User: The target is the Rieske domain-containing protein from Daejeonella, and the binder is a 74-residue minibinder. Every structure and every binding result we discuss is computed; none has been measured.
Target sequence: MRVYLVYIFILSTLISCSKDNLDRIPDVYVSYKITLQEFNIRSQNGLLVVNNQANTGVAGLIIYRRADGAYVAYDRCSSVDPQKRCAIVPDDPNLTATDPCSGAKFSLFDGSPVKAPAQRALKEYKVIITNFDLMVVN
Starting binder sequence: SDESEEEMRERIAKTVRKFQIIVSKYRRILRVIAAGEDPGGDELDKTLRQRSPDEMRLQIARHKIFMKILKEQL

Predicted starting complex, target first:
């Protein structure tokens, strides 16, 4: 009797864990560096899109200077069906970004969902500012 | 990653307060500059003044729209 209950319990937990991982933006190595001067030249209204390349997350990066002066960085991978790796696109004005596959929208201020079907935030990476450089790392 | 409803409400409220402060500071800066005076202020005021008056008016409108969007999440 007890052996069957433990076996059933173990099977239930394994199935649940697998499904949750598929619905999440995967953890990958992130290491991106740009000078503050180059960021200022290349960004538009404090927003820089980094197309997917080595060490830039799952689908590339958005690096955003908020109106309050703080820098934030997000994986461009939409949180809606992350297996598609659909890259979000900044909106005009640069307050939100849209997942073109689903129509979901996200706040650039903190990565949070702001329009259906978005339900989870974007994956955020740490931004380190030195005197001369901006680094996005995890 | 899964945020509780209470955590979501606190996050939205905190963001709305920050946006209200930004809008209020832009309005004061514009008013003081229109009067021909130096607005002065703290480090946030210095950051906000880096924008032109036309950009400040645009930012006011954008932040007001965004506060409406955030409140609709409640």
């Amino acid at each position: 009797m007890r052996v069957y209950l433990v076996y059933i319990f173990i099977l239930s937990t394994l199935i649940s864990c697998s499904k949750d991982n598929l619905d999440r933006i995967p953890d990958v190595y992130v290491s991106y560096k740009i000078t503050l001067q180059e960021f200022n030249i290349r960004s538009q209204n404090g927003l820089l899109v980094v197309n997917n390349q080595a060490n830039t997350g799952v689908a590339g990066l958005i690096i955003y200077r908020r109106a309050d002066g703080a820098y934030v960085a997000y994986d461009r991978c939409s949180s809606v069906d992350p297996q598609k790796r659909c890259a979000i696109v900044p909106d005009d004005p640069n307050l939100t970004a849209t997942d073109p596959c689903s129509g979901a929208k996200f706040s650039l201020f903190d990565g949070s969902p702001v329009k259906a079907p978005a339900q989870r935030a974007l994956k955020e990476y740490k931004v380190i500012i030195t005197n001369f450089d901006l680094m996005v790392v995890n | 990653s899964d945020e509780s409803e209470e955590e979501m409400r606190e996050r939205i409220a905190k963001t709305v307060r920050k946006f209200q402060i930004i809008v209020s500071k832009y309005r004061r800066i514009l008013r003081v500059i229109a009067a021909g005076e130096d607005p002065g202020g703290d480090e946030l005021d210095k950051t906000l003044r880096q924008r032109s008056p036309d950009e400040m008016r645009l930012q006011i409108a954008r932040h007001k729209i965004f506060m409406k969007i955030l409140k609709e999440q409640l």
The first variant carries two swaps in binder helix 3, Arg62Met and Ile69Val. Arg62 lies against the target's Pro93 and Leu95, while Ile69 only grazes the target's Val114. Which direction does binding move with this pair?

Reply: Nowhere; it is predicted to stay flat, so the starting design remains the running best. Met62 still rests on Pro93 and Leu95, and Val69 has no steady contact with the target. Elsewhere, binder Gln50 gains an H-bond to the target's Arg65. A likely reason is that Met, long and flexible like Arg, can cover the same apolar surface without needing a charge.

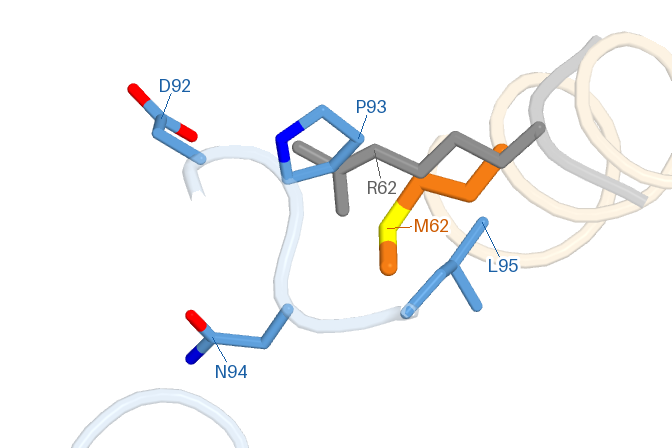
Close-up of Arg62Met, with the old side chain in gray, the new one in orange and the target's Asp92, Pro93, Asn94 and Leu95 in blue. The close-ups each come from a single predicted structure, whose polar contacts are dashed; the text counts only contacts that most of the models share.

User: Next, Asp2Lys and Leu70Met together. Asp2, in the binder's N-terminal loop, forms salt bridges with the target's Arg24 and Arg120. Leu70, in helix 3, only brushes Val114. Does this pair do anything to binding at all?

Reply: Yes, it is predicted to weaken it, so the variant is dropped. The model gives no placement reliable enough to read new contacts from. Lys2 would bring a positive charge towards two target arginines, which is a plausible cause, but the swaps came together and neither can be blamed alone.

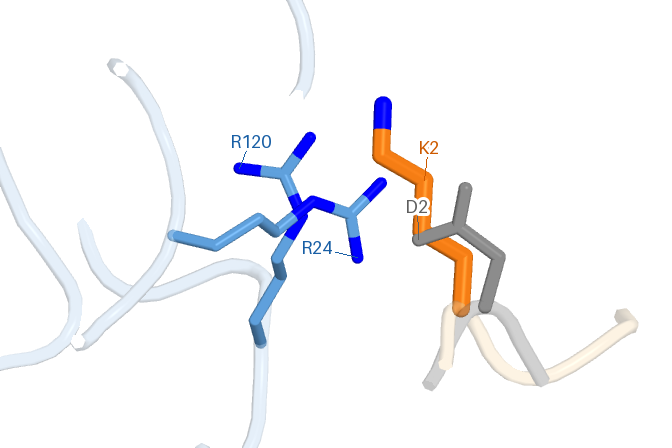
Close-up of Asp2Lys, laid onto the earlier design's pose, with the target's Arg24 and Arg120.

User: Back to position 62, now with Arg62Glu alone. The old Arg lies along the target's Pro93 and Leu95. Where does this variant land relative to the running best?

Reply: Above it, by a plain margin in the predictions, so Glu62 is carried forward. It keeps the contact with Pro93 and Leu95 and adds an H-bond to the target's Asn45. Around it, the side chains of binder Tyr26 and Arg51 gain H-bonds to the backbone of Ala67 and Arg66 respectively, and Gln59 now rests on Ala67. Gln73 loses its packing against Val114. The likely gain is a side chain that covers apolar surface and also satisfies a polar neighbor.

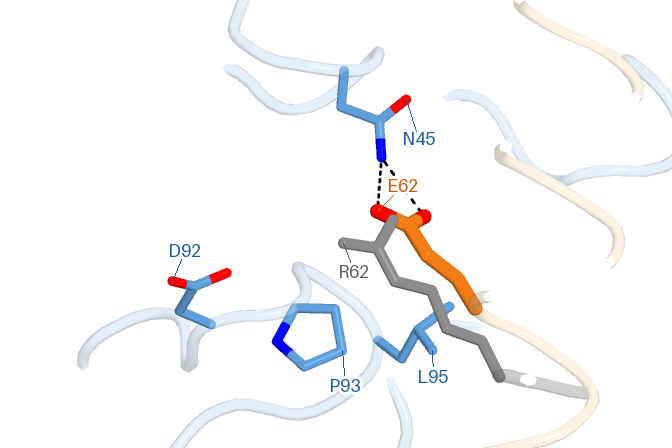
Close-up of Arg62Glu, with the target's Asn45, Asp92, Pro93 and Leu95.

User: What about Arg51Tyr, in the loop before helix 3? Arg51 sits near the target's Arg65, a like charge, yet its side chain H-bonds to the backbone of Arg66 and Ala67 and lies against Ala67. Which direction does binding move?

Reply: Downward, and by a lot in the predictions; Arg51 stays. The variant's pose is too uncertain to show what Tyr51 touches. Tyr has a single hydroxyl where Arg has several N-H groups, so it probably can't replace both backbone H-bonds.

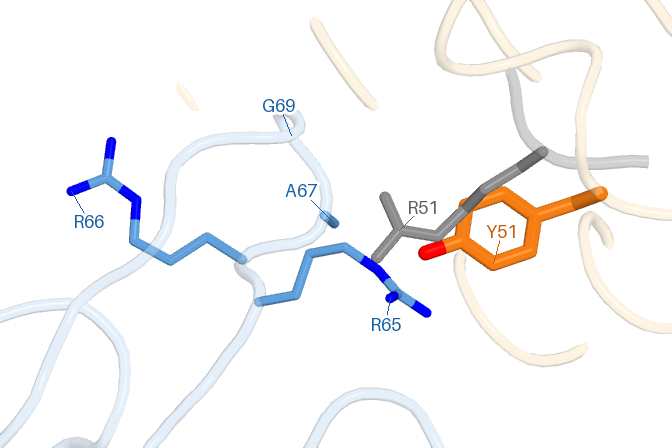
Close-up of Arg51Tyr, with the target's Arg65, Arg66, Ala67 and Gly69.

User: Now Leu58Phe in helix 3. Leu58 makes only slight contact with the target's Asn45. Does the swap do anything to binding?

Reply: Yes, it is predicted to weaken it, and Leu58 is kept. The new side chain can't be placed with any certainty. So slight an old contact doesn't explain the loss; perhaps the larger ring is hard to fit here.

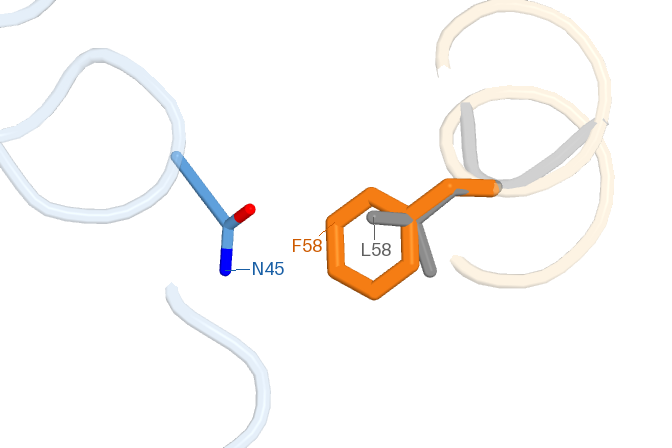
Close-up of Leu58Phe, with the target's Asn45.

User: His63Ile, also in helix 3. His63 packs against the target's Ala67 and Leu95. Where does the variant land relative to the running best?

Reply: Far below it, by prediction, so His63 remains. There is no trustworthy pose to read. Ile might look suited to Ala67 and Leu95, so the old contacts don't explain the drop. One possibility is that this spot disfavors a purely apolar side chain.

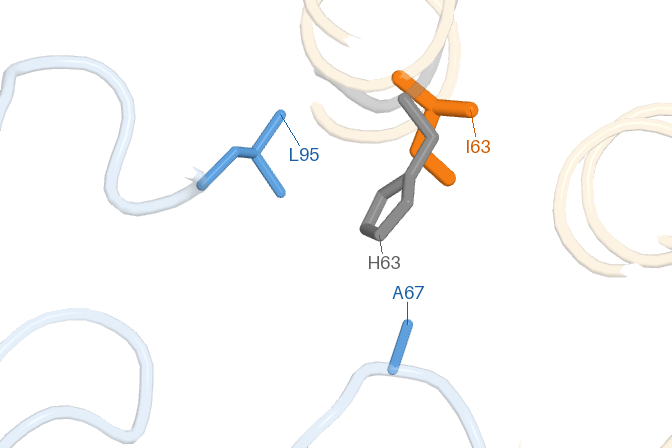
Close-up of His63Ile, with the target's Ala67 and Leu95.

User: Then a double variant, Glu62Asp with Phe66Tyr. Glu62 H-bonds to the target's Asn45 and touches Pro93 and Leu95. Phe66, one turn further along helix 3, packs against Leu95, Thr96 and Ser107. Which direction does binding move?

Reply: Downward, in the model's estimate, and neither swap is kept. Asp62 holds all of Glu62's listed contacts, while Tyr66 keeps Leu95 but loses Thr96 and Ser107. Binder Leu58 picks up contact with Asn45. The lost contacts point towards Tyr66, whose added hydroxyl may sit poorly in that packing, but the pair doesn't separate the two effects.

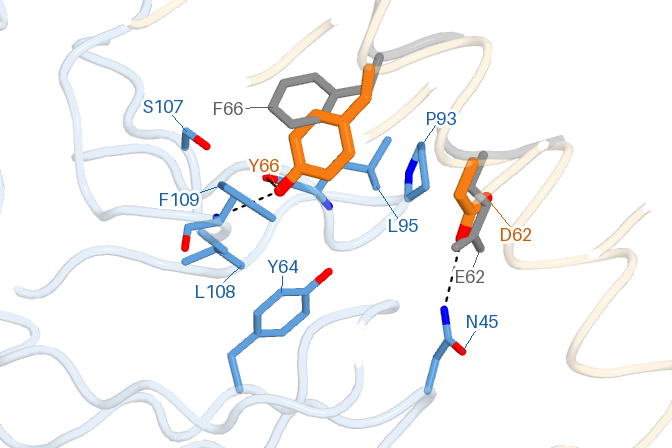
Close-up of Glu62Asp and Phe66Tyr, with the target's Asn45, Tyr64, Pro93, Leu95, Ser107, Leu108 and Phe109.

User: Arg51 again, this time Arg51Ala. The Arg still H-bonds to the backbone of Arg66 and Ala67, with Arg65 nearby. Does removing it do anything to binding?

Reply: Yes, it is predicted to weaken it severely, so Arg51 stays. The pose is unreliable, but Ala has no polar side chain to make those backbone H-bonds. Relief from the like charge of Arg65 evidently doesn't compensate in the model.

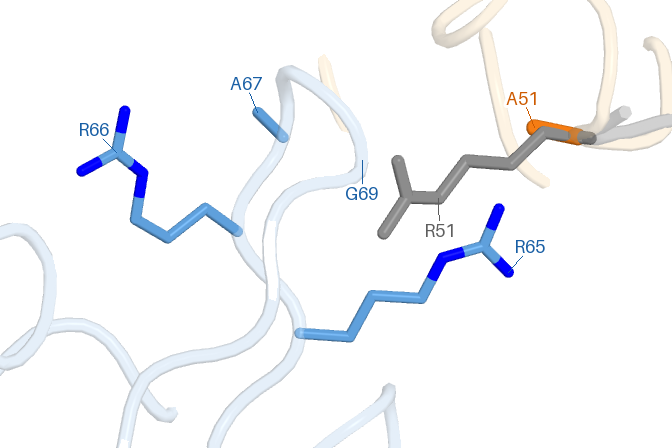
Close-up of Arg51Ala, laid onto the earlier design's pose, with the target's Arg65, Arg66, Ala67 and Gly69.

User: Asp2Gln, by itself. In the running best, Asp2 has a salt bridge with the target's Arg120. Where does this one land?

Reply: On par with the running best, as predicted, so Asp2 is left in place. Gln2 gives up the salt bridge but H-bonds to the target's Gln119 and packs against it. One polar contact seems to stand in for another, which suggests that a negative charge isn't essential here.

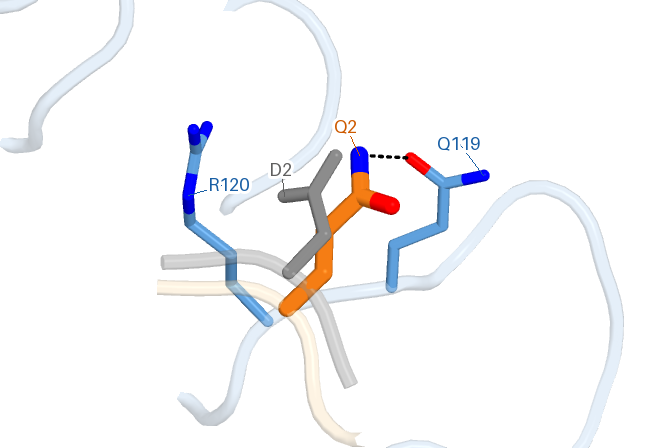
Close-up of Asp2Gln, with the target's Gln119 and Arg120.

User: Gln59Arg, in helix 3. Gln59 lies against the target's Ala67. Which direction does binding move?

Reply: Downward, with a large predicted loss, and Gln59 is retained. No dependable new contacts can be read. Ala67 directly follows Arg65 and Arg66 in the target, so another positive charge nearby may be unwelcome.

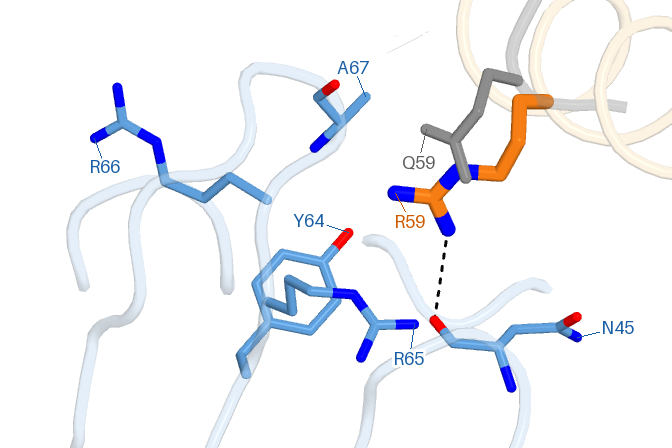
Close-up of Gln59Arg, with the target's Asn45, Tyr64, Arg65, Arg66 and Ala67.

User: Phe19Tyr, in helix 1. Phe19 packs against the target's Phe109. Does adding one hydroxyl do anything to binding?

Reply: Yes, it is expected to weaken it greatly, so Phe19 stays. The variant's placement is unclear. Tyr keeps the aromatic ring, so the likeliest problem is the polar hydroxyl at an apolar contact.

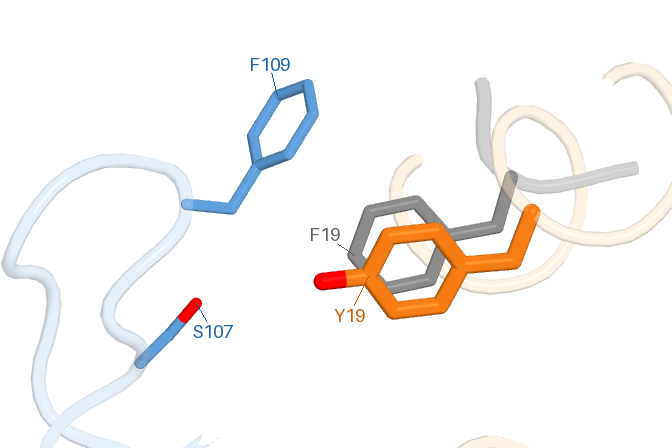
Close-up of Phe19Tyr, with the target's Ser107 and Phe109.

User: And Glu62Gly? Glu62 still H-bonds to the target's Asn45 and covers Pro93 and Leu95. Where does the variant land relative to the running best?

Reply: Below it, in the predictions, and Glu62 is kept. Gly62 scarcely meets Pro93 and Leu95, and the Asn45 H-bond is gone. So are the H-bonds from binder Tyr26 to the backbone of Ala67 and from Arg51 to the backbone of Arg66 and Ala67, although Phe66 gains contact with Val114. Gly has no side chain to reach the target, which fits the loss.

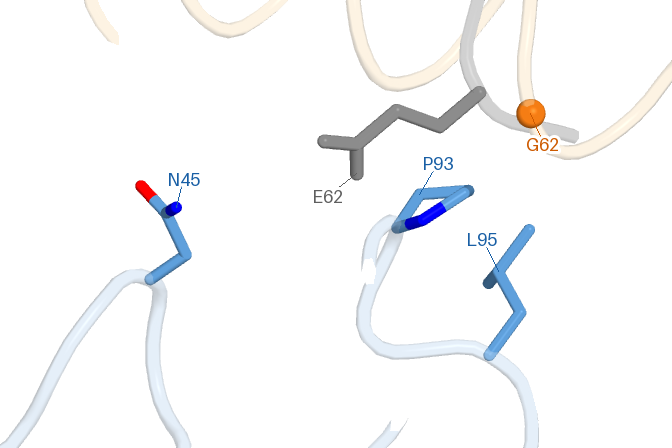
Close-up of Glu62Gly, with the target's Asn45, Pro93 and Leu95.

User: Arg11Lys, in helix 1, keeps the positive charge. Arg11 packs against the target's Ser112, H-bonds to it, and H-bonds to the backbone of Pro113. Which direction does binding move?

Reply: Downward, sharply, according to the model; Arg11 stays. The new pose is too doubtful to interpret. Since the charge is unchanged, the loss probably reflects Lys having fewer N-H groups to share between Ser112 and Pro113.

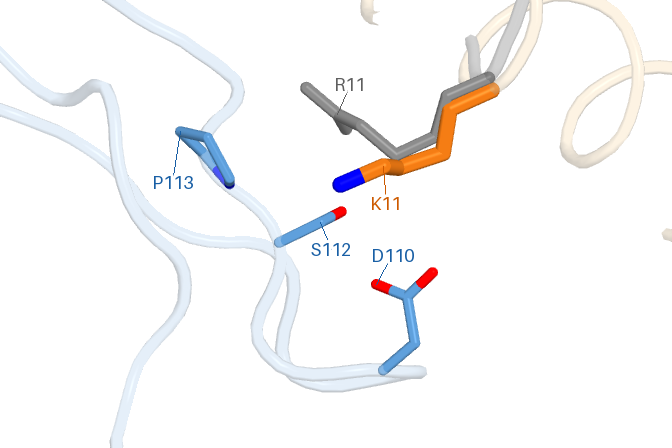
Close-up of Arg11Lys, laid onto the earlier design's pose, with the target's Asp110, Ser112 and Pro113.

User: Position 63 once more, with His63Ser. The His packs against the target's Ala67 and Leu95, and Ser is much smaller. Does the swap do anything to binding?

Reply: Yes, it is predicted to strengthen it by a large margin, and Ser63 becomes part of the running best. Ser63 itself has only a faint contact with Ala67. The gains lie elsewhere: binder Ser1 H-bonds to the target's Arg24, and Lys18 packs against Asp68 and forms a salt bridge with it. A small, polar side chain may let the surrounding interface settle better, though the contacts at 63 alone don't explain the improvement.

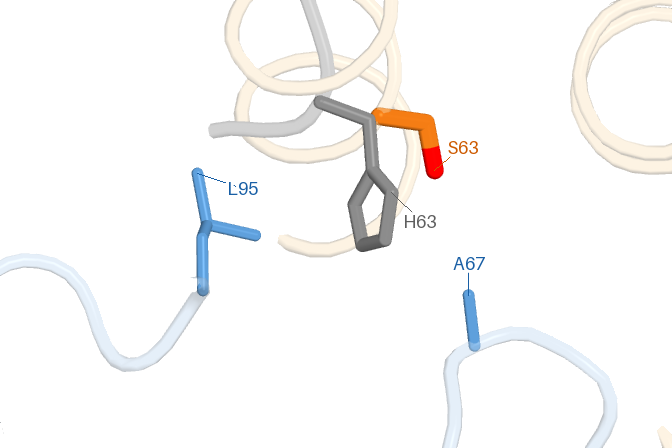
Close-up of His63Ser, with the target's Ala67 and Leu95.

User: On that design, Arg51Lys. Arg51 still H-bonds to the backbone of Arg66 and Ala67, near the like charge of Arg65. Where does a Lys there land?

Reply: Far below the running best, by prediction, so Arg51 is kept again. Lys51 hardly reaches Ala67, and both backbone H-bonds vanish. Binder Ser1 loses its H-bond to Arg24, and Thr47 its contact with Gly69. Keeping the positive charge isn't enough; Arg's larger set of N-H groups is probably what counts.

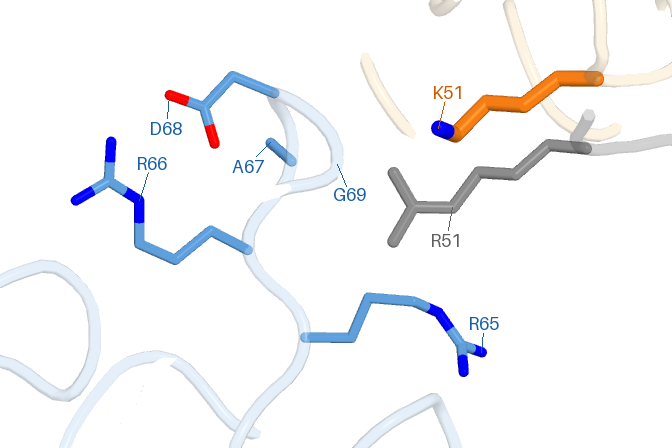
Close-up of Arg51Lys, with the target's Arg65, Arg66, Ala67, Asp68 and Gly69.

User: Arg11Leu next. Arg11 H-bonds to the target's Ser112. Which direction does binding move if that side chain turns apolar?

Reply: Downward, with another large predicted loss, and Arg11 remains. The pose can't be trusted in detail, but Leu's side chain can't form an H-bond, which would leave Ser112 without its partner.

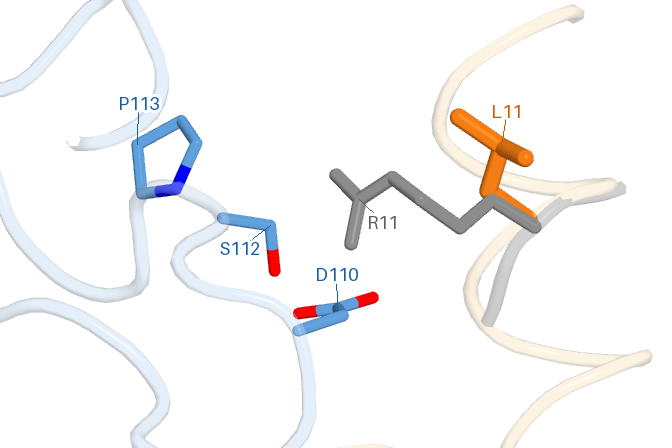
Close-up of Arg11Leu, laid onto the earlier design's pose, with the target's Asp110, Ser112 and Pro113.

User: Now two swaps together, Ser1Arg and Glu62Arg. Ser1, at the start of the N-terminal loop, H-bonds to the target's Arg24 and Arg120. Glu62 currently packs against Pro93. Does the pair do anything to binding?

Reply: Yes, it is predicted to strengthen it by a plain margin, so both swaps are carried forward. Arg62 packs against the target's Asn45 and Leu95 and H-bonds to Tyr64 and Asn94. Arg1 only skims Arg24, losing Ser1's H-bonds. Binder Ile69 gains Thr96, while Thr47 and Gln59 lose Gly69 and Ala67. The new contacts favor Arg62 as the source, through its long, polar reach, but the two swaps were never separated.

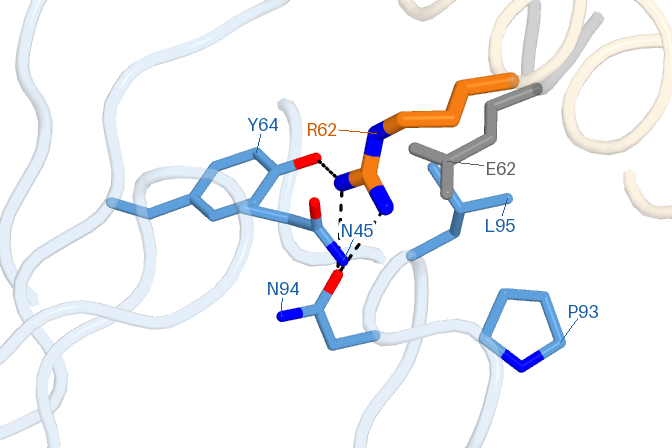
Close-up of Glu62Arg, with the target's Asn45, Tyr64, Pro93, Asn94 and Leu95.

User: Lys18Arg, in helix 1. Lys18 has a salt bridge with the target's Asp68, packs against Asp68 and Phe109, and sits near the like charge of Arg66. Where does this variant land?

Reply: On par with the running best, in the predictions, so Lys18 stays. Arg18 keeps the salt bridge, the contact with Phe109 and the nearby like charge, losing only the packing on Asp68. Either positive side chain seems able to pair with Asp68.

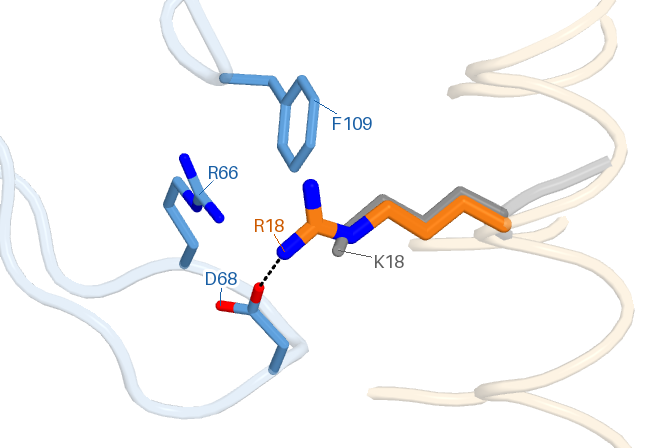
Close-up of Lys18Arg, with the target's Arg66, Asp68 and Phe109.

User: And Arg11Phe with Leu58Lys? Arg11 packs against the target's Ser112 and H-bonds to it; Leu58 just grazes Asn45. Which direction does binding move?

Reply: Downward, by a large predicted amount, and both swaps are rejected. Neither new side chain has a reliable placement. Phe11 can't supply the H-bond to Ser112, which may contribute, but Leu58Lys came with it and the shares can't be divided.

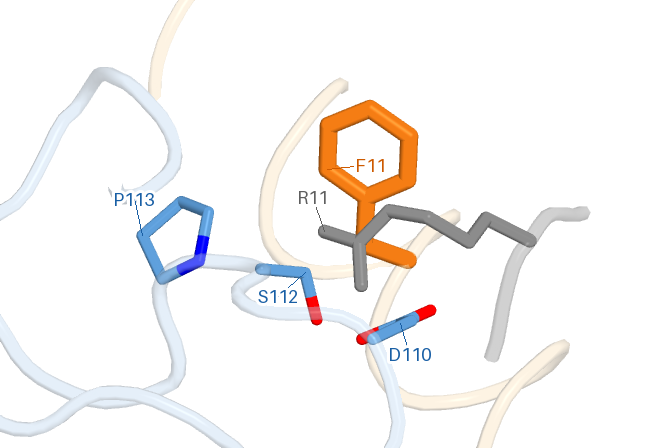
Close-up of Arg11Phe, with the target's Asp110, Ser112 and Pro113.

User: Which design is best overall, then?

Reply: The one with Ser1Arg and Glu62Arg added to His63Ser. It is predicted to bind far better than the start. Position 62 has gone from Arg to Glu and back to Arg, so the net differences are just Ser1Arg and His63Ser. Arg62 now makes polar contacts it lacked at the start, a reminder that a side chain's value depends on its surroundings.
Final binder sequence: RDESEEEMRERIAKTVRKFQIIVSKYRRILRVIAAGEDPGGDELDKTLRQRSPDEMRLQIARSKIFMKILKEQL

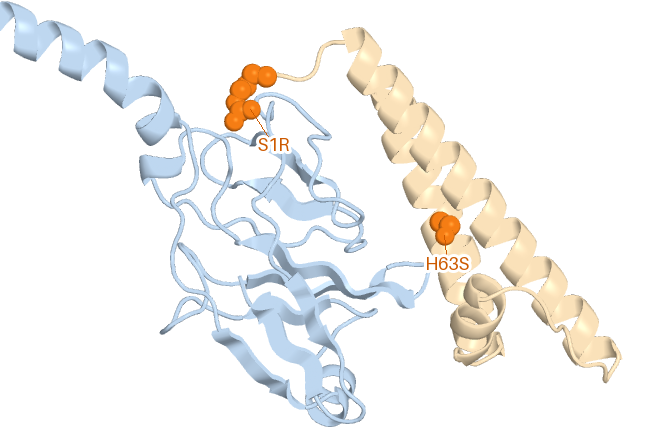
The whole final complex, with the target in pale blue, the binder in pale orange, and the side chains that differ from the start as orange spheres.

User: So what does this target want from a binder?

Reply: The predictions favor Arg at two binder positions above all. Arg51 H-bonds to the backbone of the target's Arg66 and Ala67, and Tyr, Ala and Lys all fare far worse there. Arg11 serves Ser112, and Lys and Leu each fail badly; Phe does too, though alongside another swap. At both sites, positive charge alone is not enough.

Against Phe109, they favor Phe19 without a hydroxyl. Phe66 packs against Leu95, Ser107 and Phe109 in the final design; Tyr looks unfavorable there, but it was tried only together with Glu62Asp.

Position 62 suits a long side chain that covers Leu95 and also reaches polar neighbors. Glu beats the original Arg, Met merely matches it alongside Ile69Val, and Gly loses to Glu. Arg's later advantage over Glu is shared with Ser1Arg. At 63, small, polar Ser is favored over His, and Ile is best avoided.

Near Asp68, position 18 wants a positive charge, and Lys and Arg serve equally. Position 2 accepts Asp or Gln; Lys near Arg24 and Arg120 looks risky, though it was tested only with Leu70Met. Avoid Arg at 59, close to the target's own arginines, and Phe at 58, even though the contacts there don't show why it hurts.